Nanobody substitutions against a DUF4926 protein

The target is a DUF4926 domain-containing protein from Xanthomonadaceae, possibly a single domain of it: MSAIRELDVVRVISLEGMRCGLEERYARAPRIGDIAAVVMLLRAPKHADGYLCECVAEDGATCWLATFPRGSIEAVVATP

The starting binder is a nanobody, numbered sequentially along its chain rather than by an antibody scheme: QVQLVESGGGLVQAGDSLRVSCAGSGFTDSTFMMGWFRQAPGKEREFVASILITGTTDYADSVRGRFTISRDNAESMMYLQMNSLKPEDTAVYYCAAWTPQVDDSGWYERLDYWGQGTQVTVSS

Modelled complex:
């Protein structure tokens, strides 16, 4: 699997291992197929990498903010 | 360890503007969102505004169009510009910070840090 970095655009391909602590603040939970940007790459000793992702609606509002393991997302060919 | 200290509260008249500030210390690169909450006497604390590290903002409906949140990452400061203040804006205003945390089930976001609050009072 190729490396995913901050500011990359990703597609959600699984909800396994996904966590969303701010669910009540946002309109909906993540769904498979959603497109999101990686806001922050999360690393700690003895833990797998995590990816904090933001999904933004067309009007600029945040749909959701959630964390994913590497296996639950895939890189999308660049969209600014 | 993150510490948050609010300042800039005070007594103002309805229609006035006021800017409250939140100074952070001990910030790590992992603080991904900051925000403001407020609590009026006899009421539950309520969300006011938030700003992601990317600059994306969100506001409670009751303040949208009147309040503006901003952050200065270089100075570790966050601000809330409050315009067209109303008596119902009277409250203690708290800044807050969210950080990522990890446990055996993986990474998650958590609201970890609060300031002590600053009083804003808007008289008629």
């Amino acid at each position: 699997m190729s490396a995913i970095r901050e500011l990359d655009v990703v597609r959600v391909i699984s909800l396994e291992g996904m966590r969303c602590g701010l669910e009540e603040r946002y309109a909906r939970a993540p769904r498979i197929g959603d497109i999101a940007a990686v806001v922050m790459l999360l690393r700690a000793p003895k833990h797998a990498d995590g990816y904090l992702c933001e999904c933004v609606a067309e009007d600029g509002a945040t749909c959701w903010l959630a964390t994913f393991p590497r296996g639950s997302i895939e890189a999308v060919v660049a969209t600014p | 360890q993150v510490q948050l200290v609010e300042s800039g509260g005070g007594l103002v008249q309805a229609g006035d503007s006021l800017r409250v500030s939140c100074a952070g210390s001990g910030f790590t690169d992992s603080t991904f969102m900051m925000g403001w909450f407020r609590q009026a006497p006899g009421k539950e604390r309520e969300f006011v505004a938030s700003i992601l590290i990317t600059g994306t903002t969100d506001y409670a409906d009751s303040v949208r169009g009147r309040f503006t949140i901003s952050r200065d990452n270089a100075e570790s400061m966050m601000y809330l510009q409050m315009n067209s203040l109303k008596p119902e804006d009277t409250a203690v205003y708290y800044c807050a910070a969210w950080t990522p945390q990890v446990d055996d089930s993986g990474w998650y976001e958590r609201l970890d840090y609060w300031g002590q609050g600053t009083q804003v009072t808007v008289s008629s």

All structures and outcomes here come from computation, and none has been checked by experiment.

What happens when the binder takes T31->I in CDR1? The predicted effect is negative relative to the parent, meaning the best design so far, here the starting sequence. T31 only grazes target M40, and isoleucine finds no stable partner. The pose shifts, binder L52 loses contact with target E54, and binder E109 loses its hydrogen bond to the backbone of target G21. The added hydrophobic surface apparently has nothing to rest against.

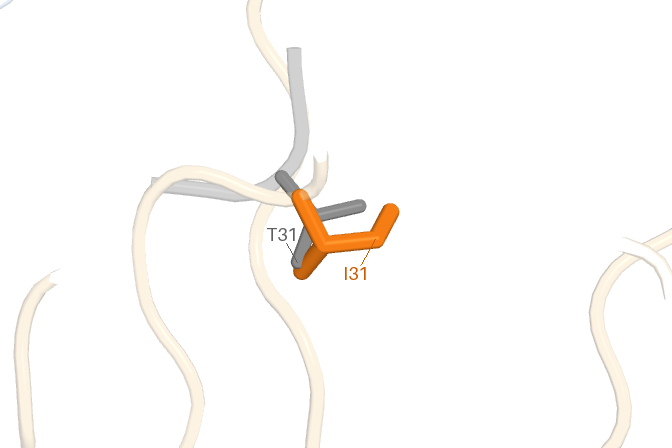
T31->I, with the old side chain gray and the new one orange; target residues, blue in these close-ups, are too distant to appear here. Dashes in these pictures mark polar contacts in a single prediction; only those that persist from model to model count as bonds in the text.

How does S105->Y in the binder's CDR3 fare? It is predicted to be tolerated. Serine makes only glancing contact with target R19, and so does tyrosine. An aromatic ring can stack against arginine, but this one gains no such contact, and the parent stays.

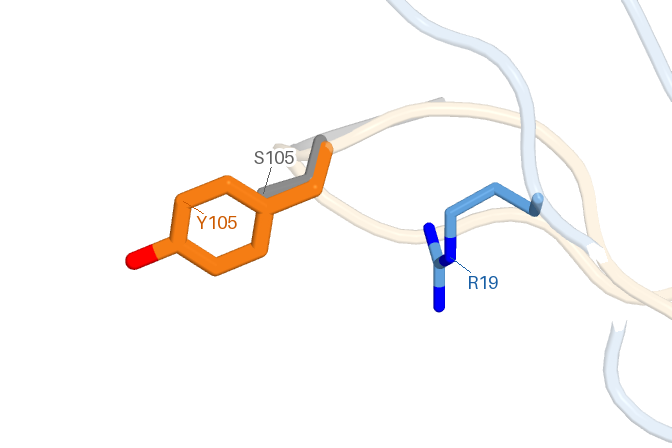
S105->Y beside target R19.

And S105->K at the same binder position? The predicted effect is neutral, so serine is kept. Lysine likewise just brushes target R19. Two positive charges might repel, but a flexible side chain at the rim of the interface can probably turn toward solvent.

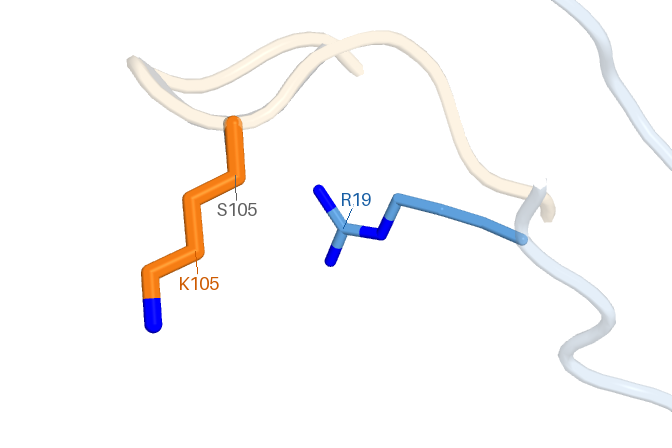
S105->K with target R19.

What does L52->F do in the binder's CDR2? This substitution is predicted to be damaging and is dropped. Leucine lies against target E54 and L65, and phenylalanine touches the same residues. The contacts alone do not explain the loss, though a flat, rigid ring may fit this spot less well than branched leucine.

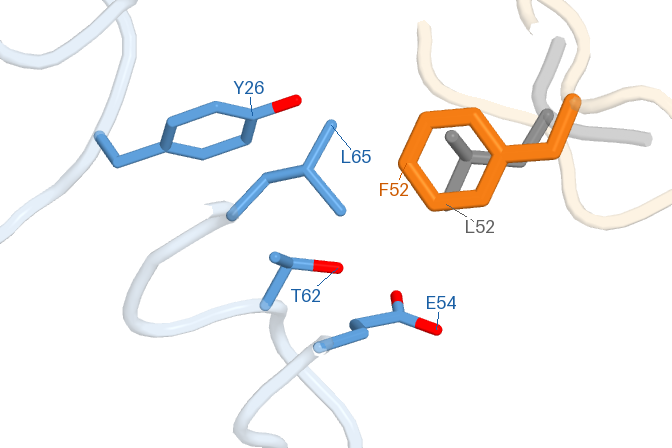
L52->F among target Y26, E54, T62 and L65.

What about T54->L, also in the binder's CDR2? It is predicted to be tolerated. Threonine rests on target V39, while leucine keeps that contact and reaches target L7 as well. Hydrophobic partners suit leucine, yet the extra contact brings no clear gain, and the parent is unchanged.

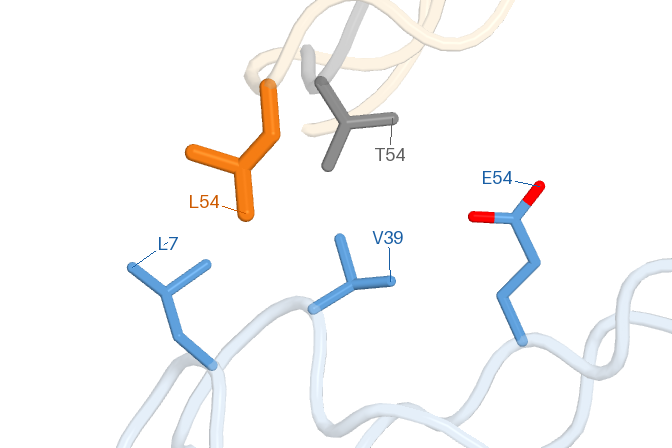
T54->L near target L7, V39 and E54.

How does the binder respond to F32->Y in CDR1? The variant's predicted effect is negative. F32 sits on a hydrophobic patch formed by target M40, L52 and L65, and tyrosine keeps M40 and L52 but loses L65. Binder M33 gains contact with target L22, while binder E109 loses its hydrogen bond to target G21. The added hydroxyl is probably a poor match for these nonpolar surroundings, and phenylalanine stays.

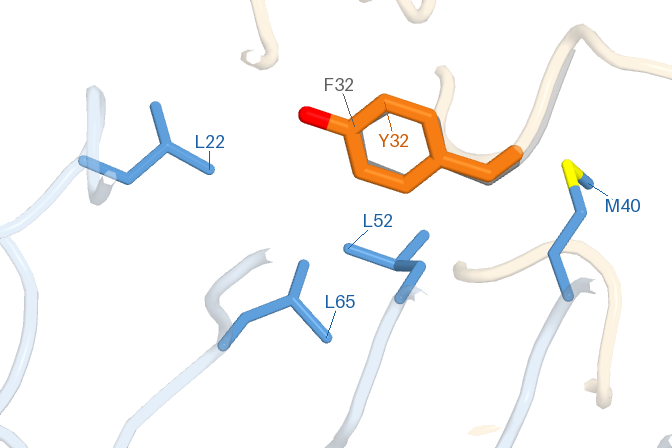
F32->Y with target L22, M40, L52 and L65.

What follows from S50->K in the binder's CDR2? Lysine is predicted to be damaging here. Serine forms a hydrogen bond with target R25, whereas lysine gives that up and leans on target Y26. The bond from binder E109 to target G21 also disappears. A long, positive side chain seems a poor replacement for a small hydroxyl beside an arginine, so serine is retained.

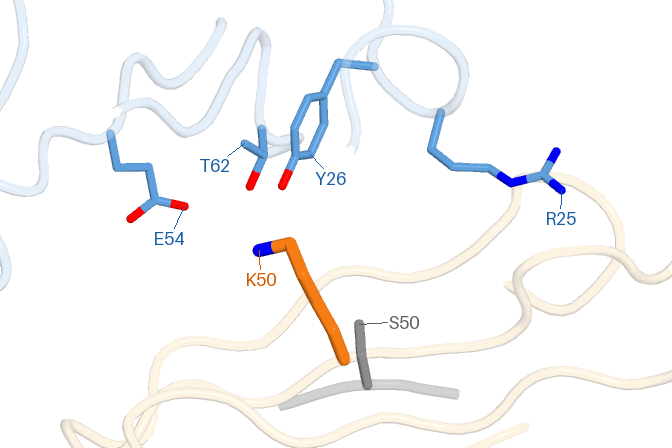
S50->K near target R25, Y26, E54 and T62.

What is the effect of D29->W in the binder's CDR1? The predicted effect is negative, and the variant is set aside. Aspartate only skims target M40, and tryptophan makes no lasting contact. Elsewhere, binder F32 leaves target M40, L52 and L65. New contacts from binder M33 to target L52, binder E109 to target L65 and binder L111 to target L22 do not make up for this. The bulky ring may unsettle CDR1 and pull F32 off its patch.

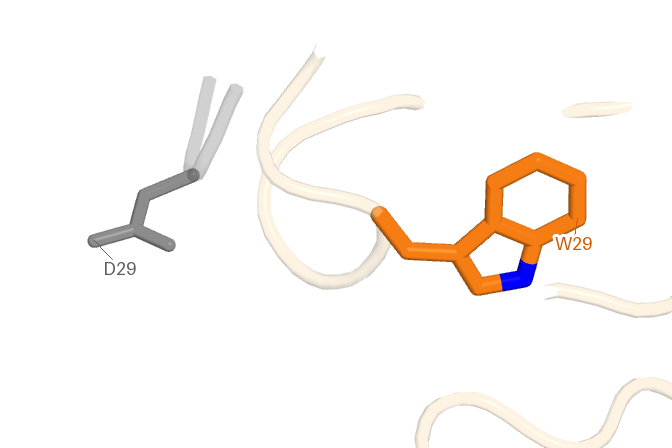
D29->W, with the old binder laid onto the new pose and no target residue near enough to draw.

How does binder L52->W compare with the parent? It is predicted to be strongly damaging. Tryptophan keeps leucine's contact with target L65 but loses the one with target E54. Together with the phenylalanine variant, this suggests a space too confined for an aromatic ring, and leucine remains.

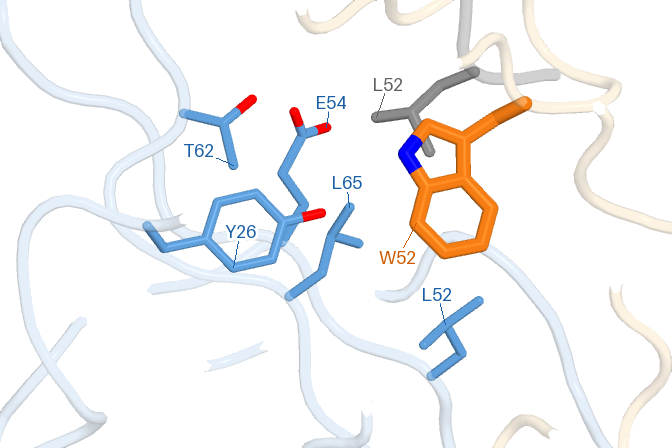
L52->W among target Y26, L52, E54, T62 and L65.

What happens with P100->M in the binder's CDR3? The substitution is predicted to be tolerated. Proline touches target L42, and the longer methionine extends to target L52 and T67 too. Binder I53 gains contact with target V39 and binder T56 with target E54, but binder W98 loses target L22. The gains and the loss may cancel, and the parent is kept.

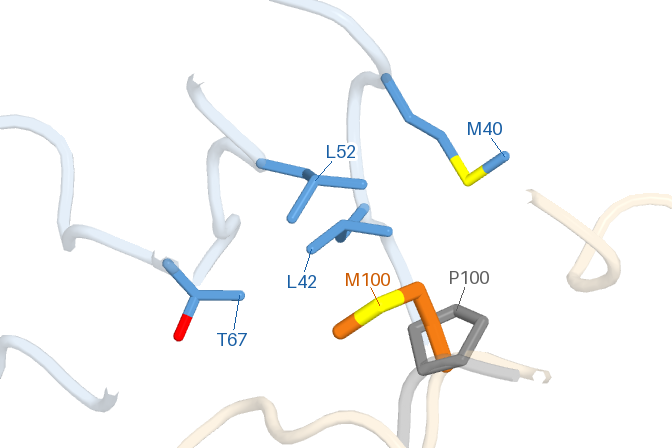
P100->M with target M40, L42, L52 and T67.

And P100->V in the binder? Valine is predicted to be advantageous. Like proline, it rests on target L42, and binder I53 again picks up target V39, this time with W98 keeping its hold on target L22. A compact hydrophobic side chain may suit L42 while freeing the loop from proline's backbone constraint. This variant becomes the parent.

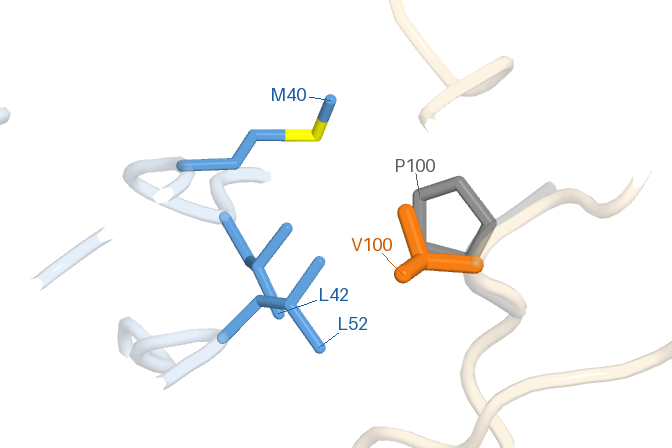
P100->V with target M40, L42 and L52.

What does binder S50->E do to this parent? The predicted effect is strongly negative, and serine stays. Glutamate could in principle turn serine's hydrogen bond with target R25 into a salt bridge, but the complex can no longer be modelled reliably, so no new contacts can be assigned. Since lysine also fares badly, the position probably needs a small side chain more than either charge.

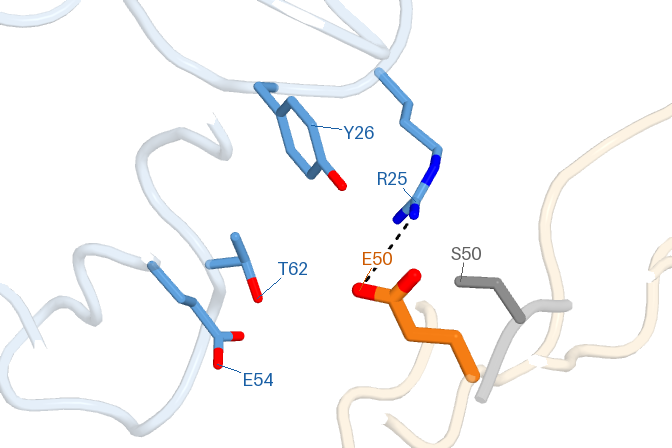
S50->E near target R25, Y26, E54 and T62.

How does E109->M in the binder's CDR3 turn out? Its predicted effect is positive. In the parent, glutamate forms a hydrogen bond with the backbone of target G21 while lying against target L22 and L52. Methionine gives up the bond, keeps both leucines and adds target L65 and A66. Replacing a charge with a flexible nonpolar chain in this hydrophobic setting is likely worth more than the lost bond. The new parent carries both V100 and M109.

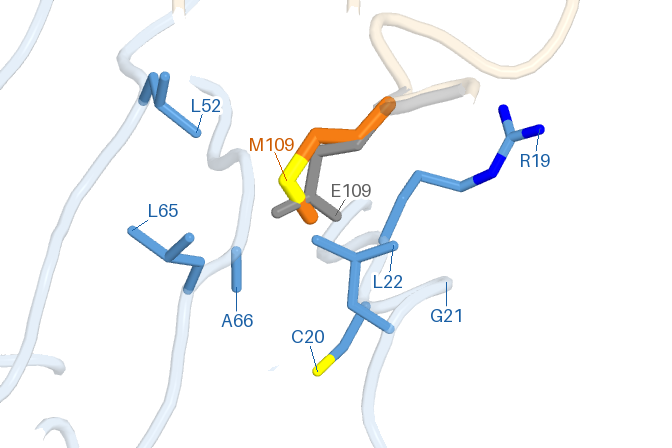
E109->M among target R19, C20, G21, L22, L52, L65 and A66.

What about V100->W in the binder? Tryptophan is predicted to be severely damaging. It retains valine's contact with target L42 and adds target M40, but binder I53 comes away from target V39. Given that proline, methionine and valine are all accommodated, the large rigid ring may be disturbing how the binder sits. Valine is kept.

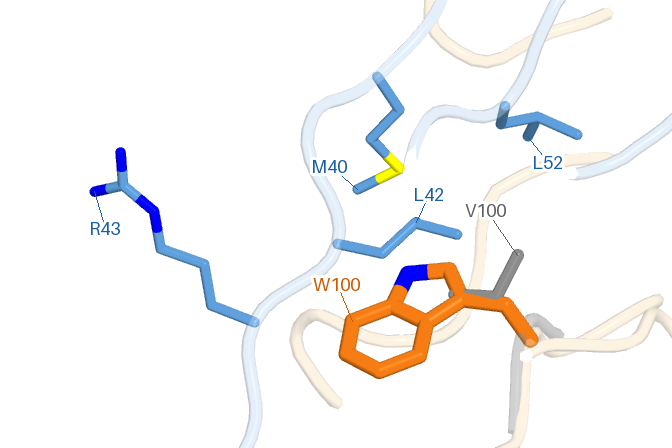
V100->W with target M40, L42, R43 and L52.

How does L52->Y in the binder's CDR2 perform? The predicted effect is strongly negative. Tyrosine keeps leucine's contacts with target E54 and L65 and adds hydrogen bonds to target Y26 and E54. Around it, binder F32 gains target L65 while binder M33 loses it, and binder I53 and T54 both leave target V39. As with the other aromatic residues, bulk is the likely problem, and the new bonds do not compensate. The parent keeps leucine.

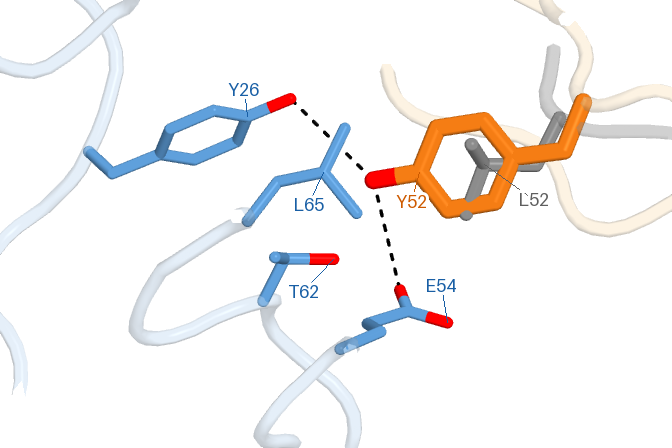
L52->Y among target Y26, E54, T62 and L65.

What comes of S105->P in the binder's CDR3? It is predicted to be damaging and is not adopted. Serine's faint contact with target R19 disappears, as do the backbone hydrogen bond from binder G106 and the packing of binder Y108 against that same arginine. Because tyrosine and lysine are tolerated here, proline probably acts through the backbone, reshaping the loop that presents these neighbors.

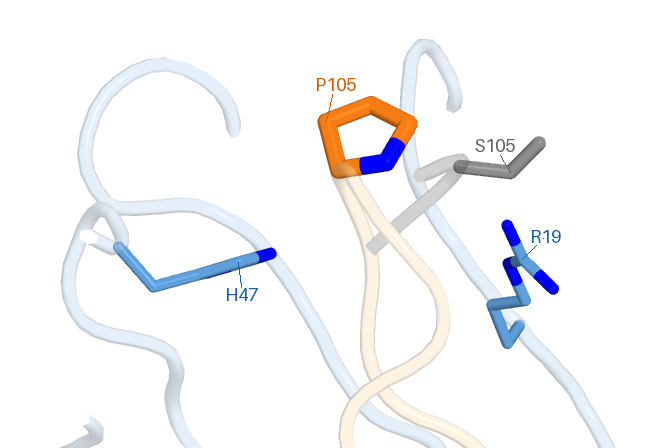
S105->P near target R19 and H47.

What does W98->D do in the binder's CDR3? This variant is predicted to be strongly damaging. Tryptophan lies against target L22, whereas aspartate only grazes target L22 and R25. Binder S50 loses its hydrogen bond to R25, binder M33 loses target L65, and binder I53 loses target V39. The large ring appears to cover L22 and support the surrounding contacts in a way that a short acid cannot, so tryptophan stays.

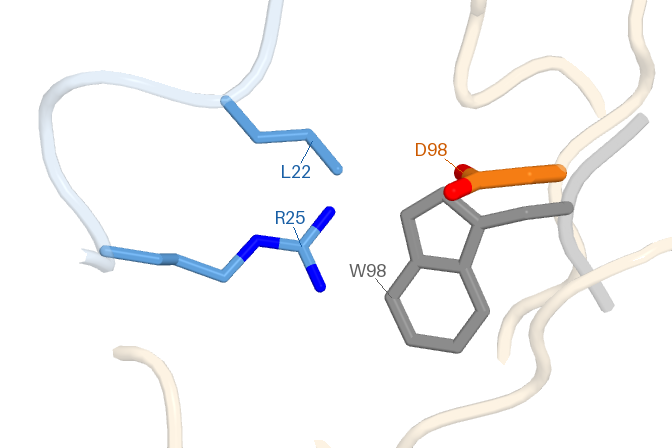
W98->D with target L22 and R25.

And binder W98->E? The predicted effect is negative, though less so than with aspartate. The longer glutamate forms a salt bridge with target R25 in place of tryptophan's contact with target L22. However, binder S50 loses its bond to R25, binder M109 loses L22, and binder M33 loses target L65. The salt bridge may soften the loss of hydrophobic packing without replacing it, and the parent stands.

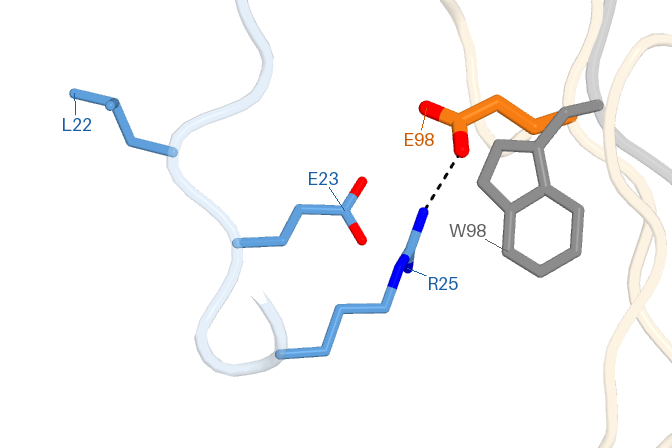
W98->E with target L22, E23 and R25.

How does the binder take S105->N? Asparagine is predicted to be tolerated, and serine is retained. Both only brush target R19, consistent with a position where the side chain matters little as long as the backbone keeps its shape.

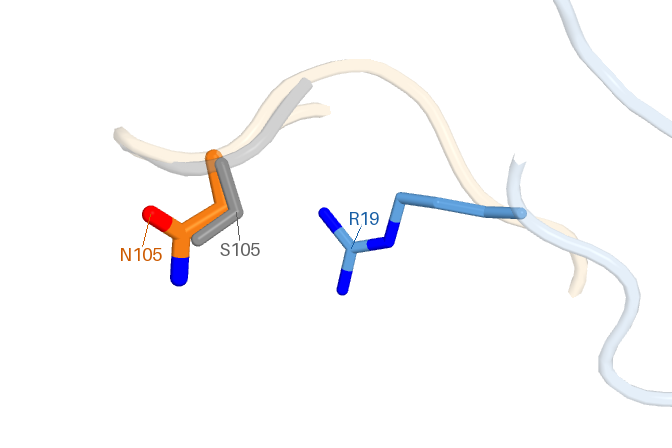
S105->N beside target R19.

The best design overall combines P100->V and E109->M. Its interface is modelled with confidence, and it is predicted to be a large improvement on the starting nanobody: QVQLVESGGGLVQAGDSLRVSCAGSGFTDSTFMMGWFRQAPGKEREFVASILITGTTDYADSVRGRFTISRDNAESMMYLQMNSLKPEDTAVYYCAAWTVQVDDSGWYMRLDYWGQGTQVTVSS

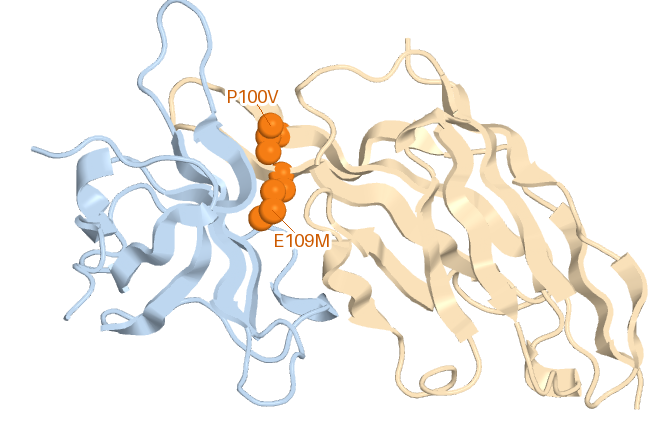
The whole final complex, with the target pale blue, the binder pale orange and the side chains that differ from the start as orange spheres.

For this target, the predictions favor well-fitted nonpolar side chains over the surface formed by its L22, L42, L52 and L65. On the binder, that means tryptophan at 98, compact valine at 100, methionine at 109, phenylalanine at 32 and leucine at 52, with M33 also touching target L65 and with I53 and T54 resting on target V39. Binder position 50 favors small, polar serine for its hydrogen bond to target R25.

Other modelled contacts come from residues that are never substituted, so their preferences are untested. Binder W107 lies among target L42, R43, A44, G50 and T67, with hydrogen bonds to the A48 backbone and, through its own backbone, to T67. Binder D103, G106 and Y108 engage target R19, binder V102 meets target H47, and binder F47 lies against target R25.

The predictions disfavor aromatic rings at binder position 52, tryptophan at 100, tyrosine at 32, long charged side chains at 50, acids at 98, proline at 105, and the larger hydrophobic residues tried at 29 and 31. Position 54 accepts leucine, and 105 accepts tyrosine, lysine or asparagine, without predicted gain. An added contact or hydrogen bond is no guarantee of improvement, especially when neighboring contacts are lost along the way.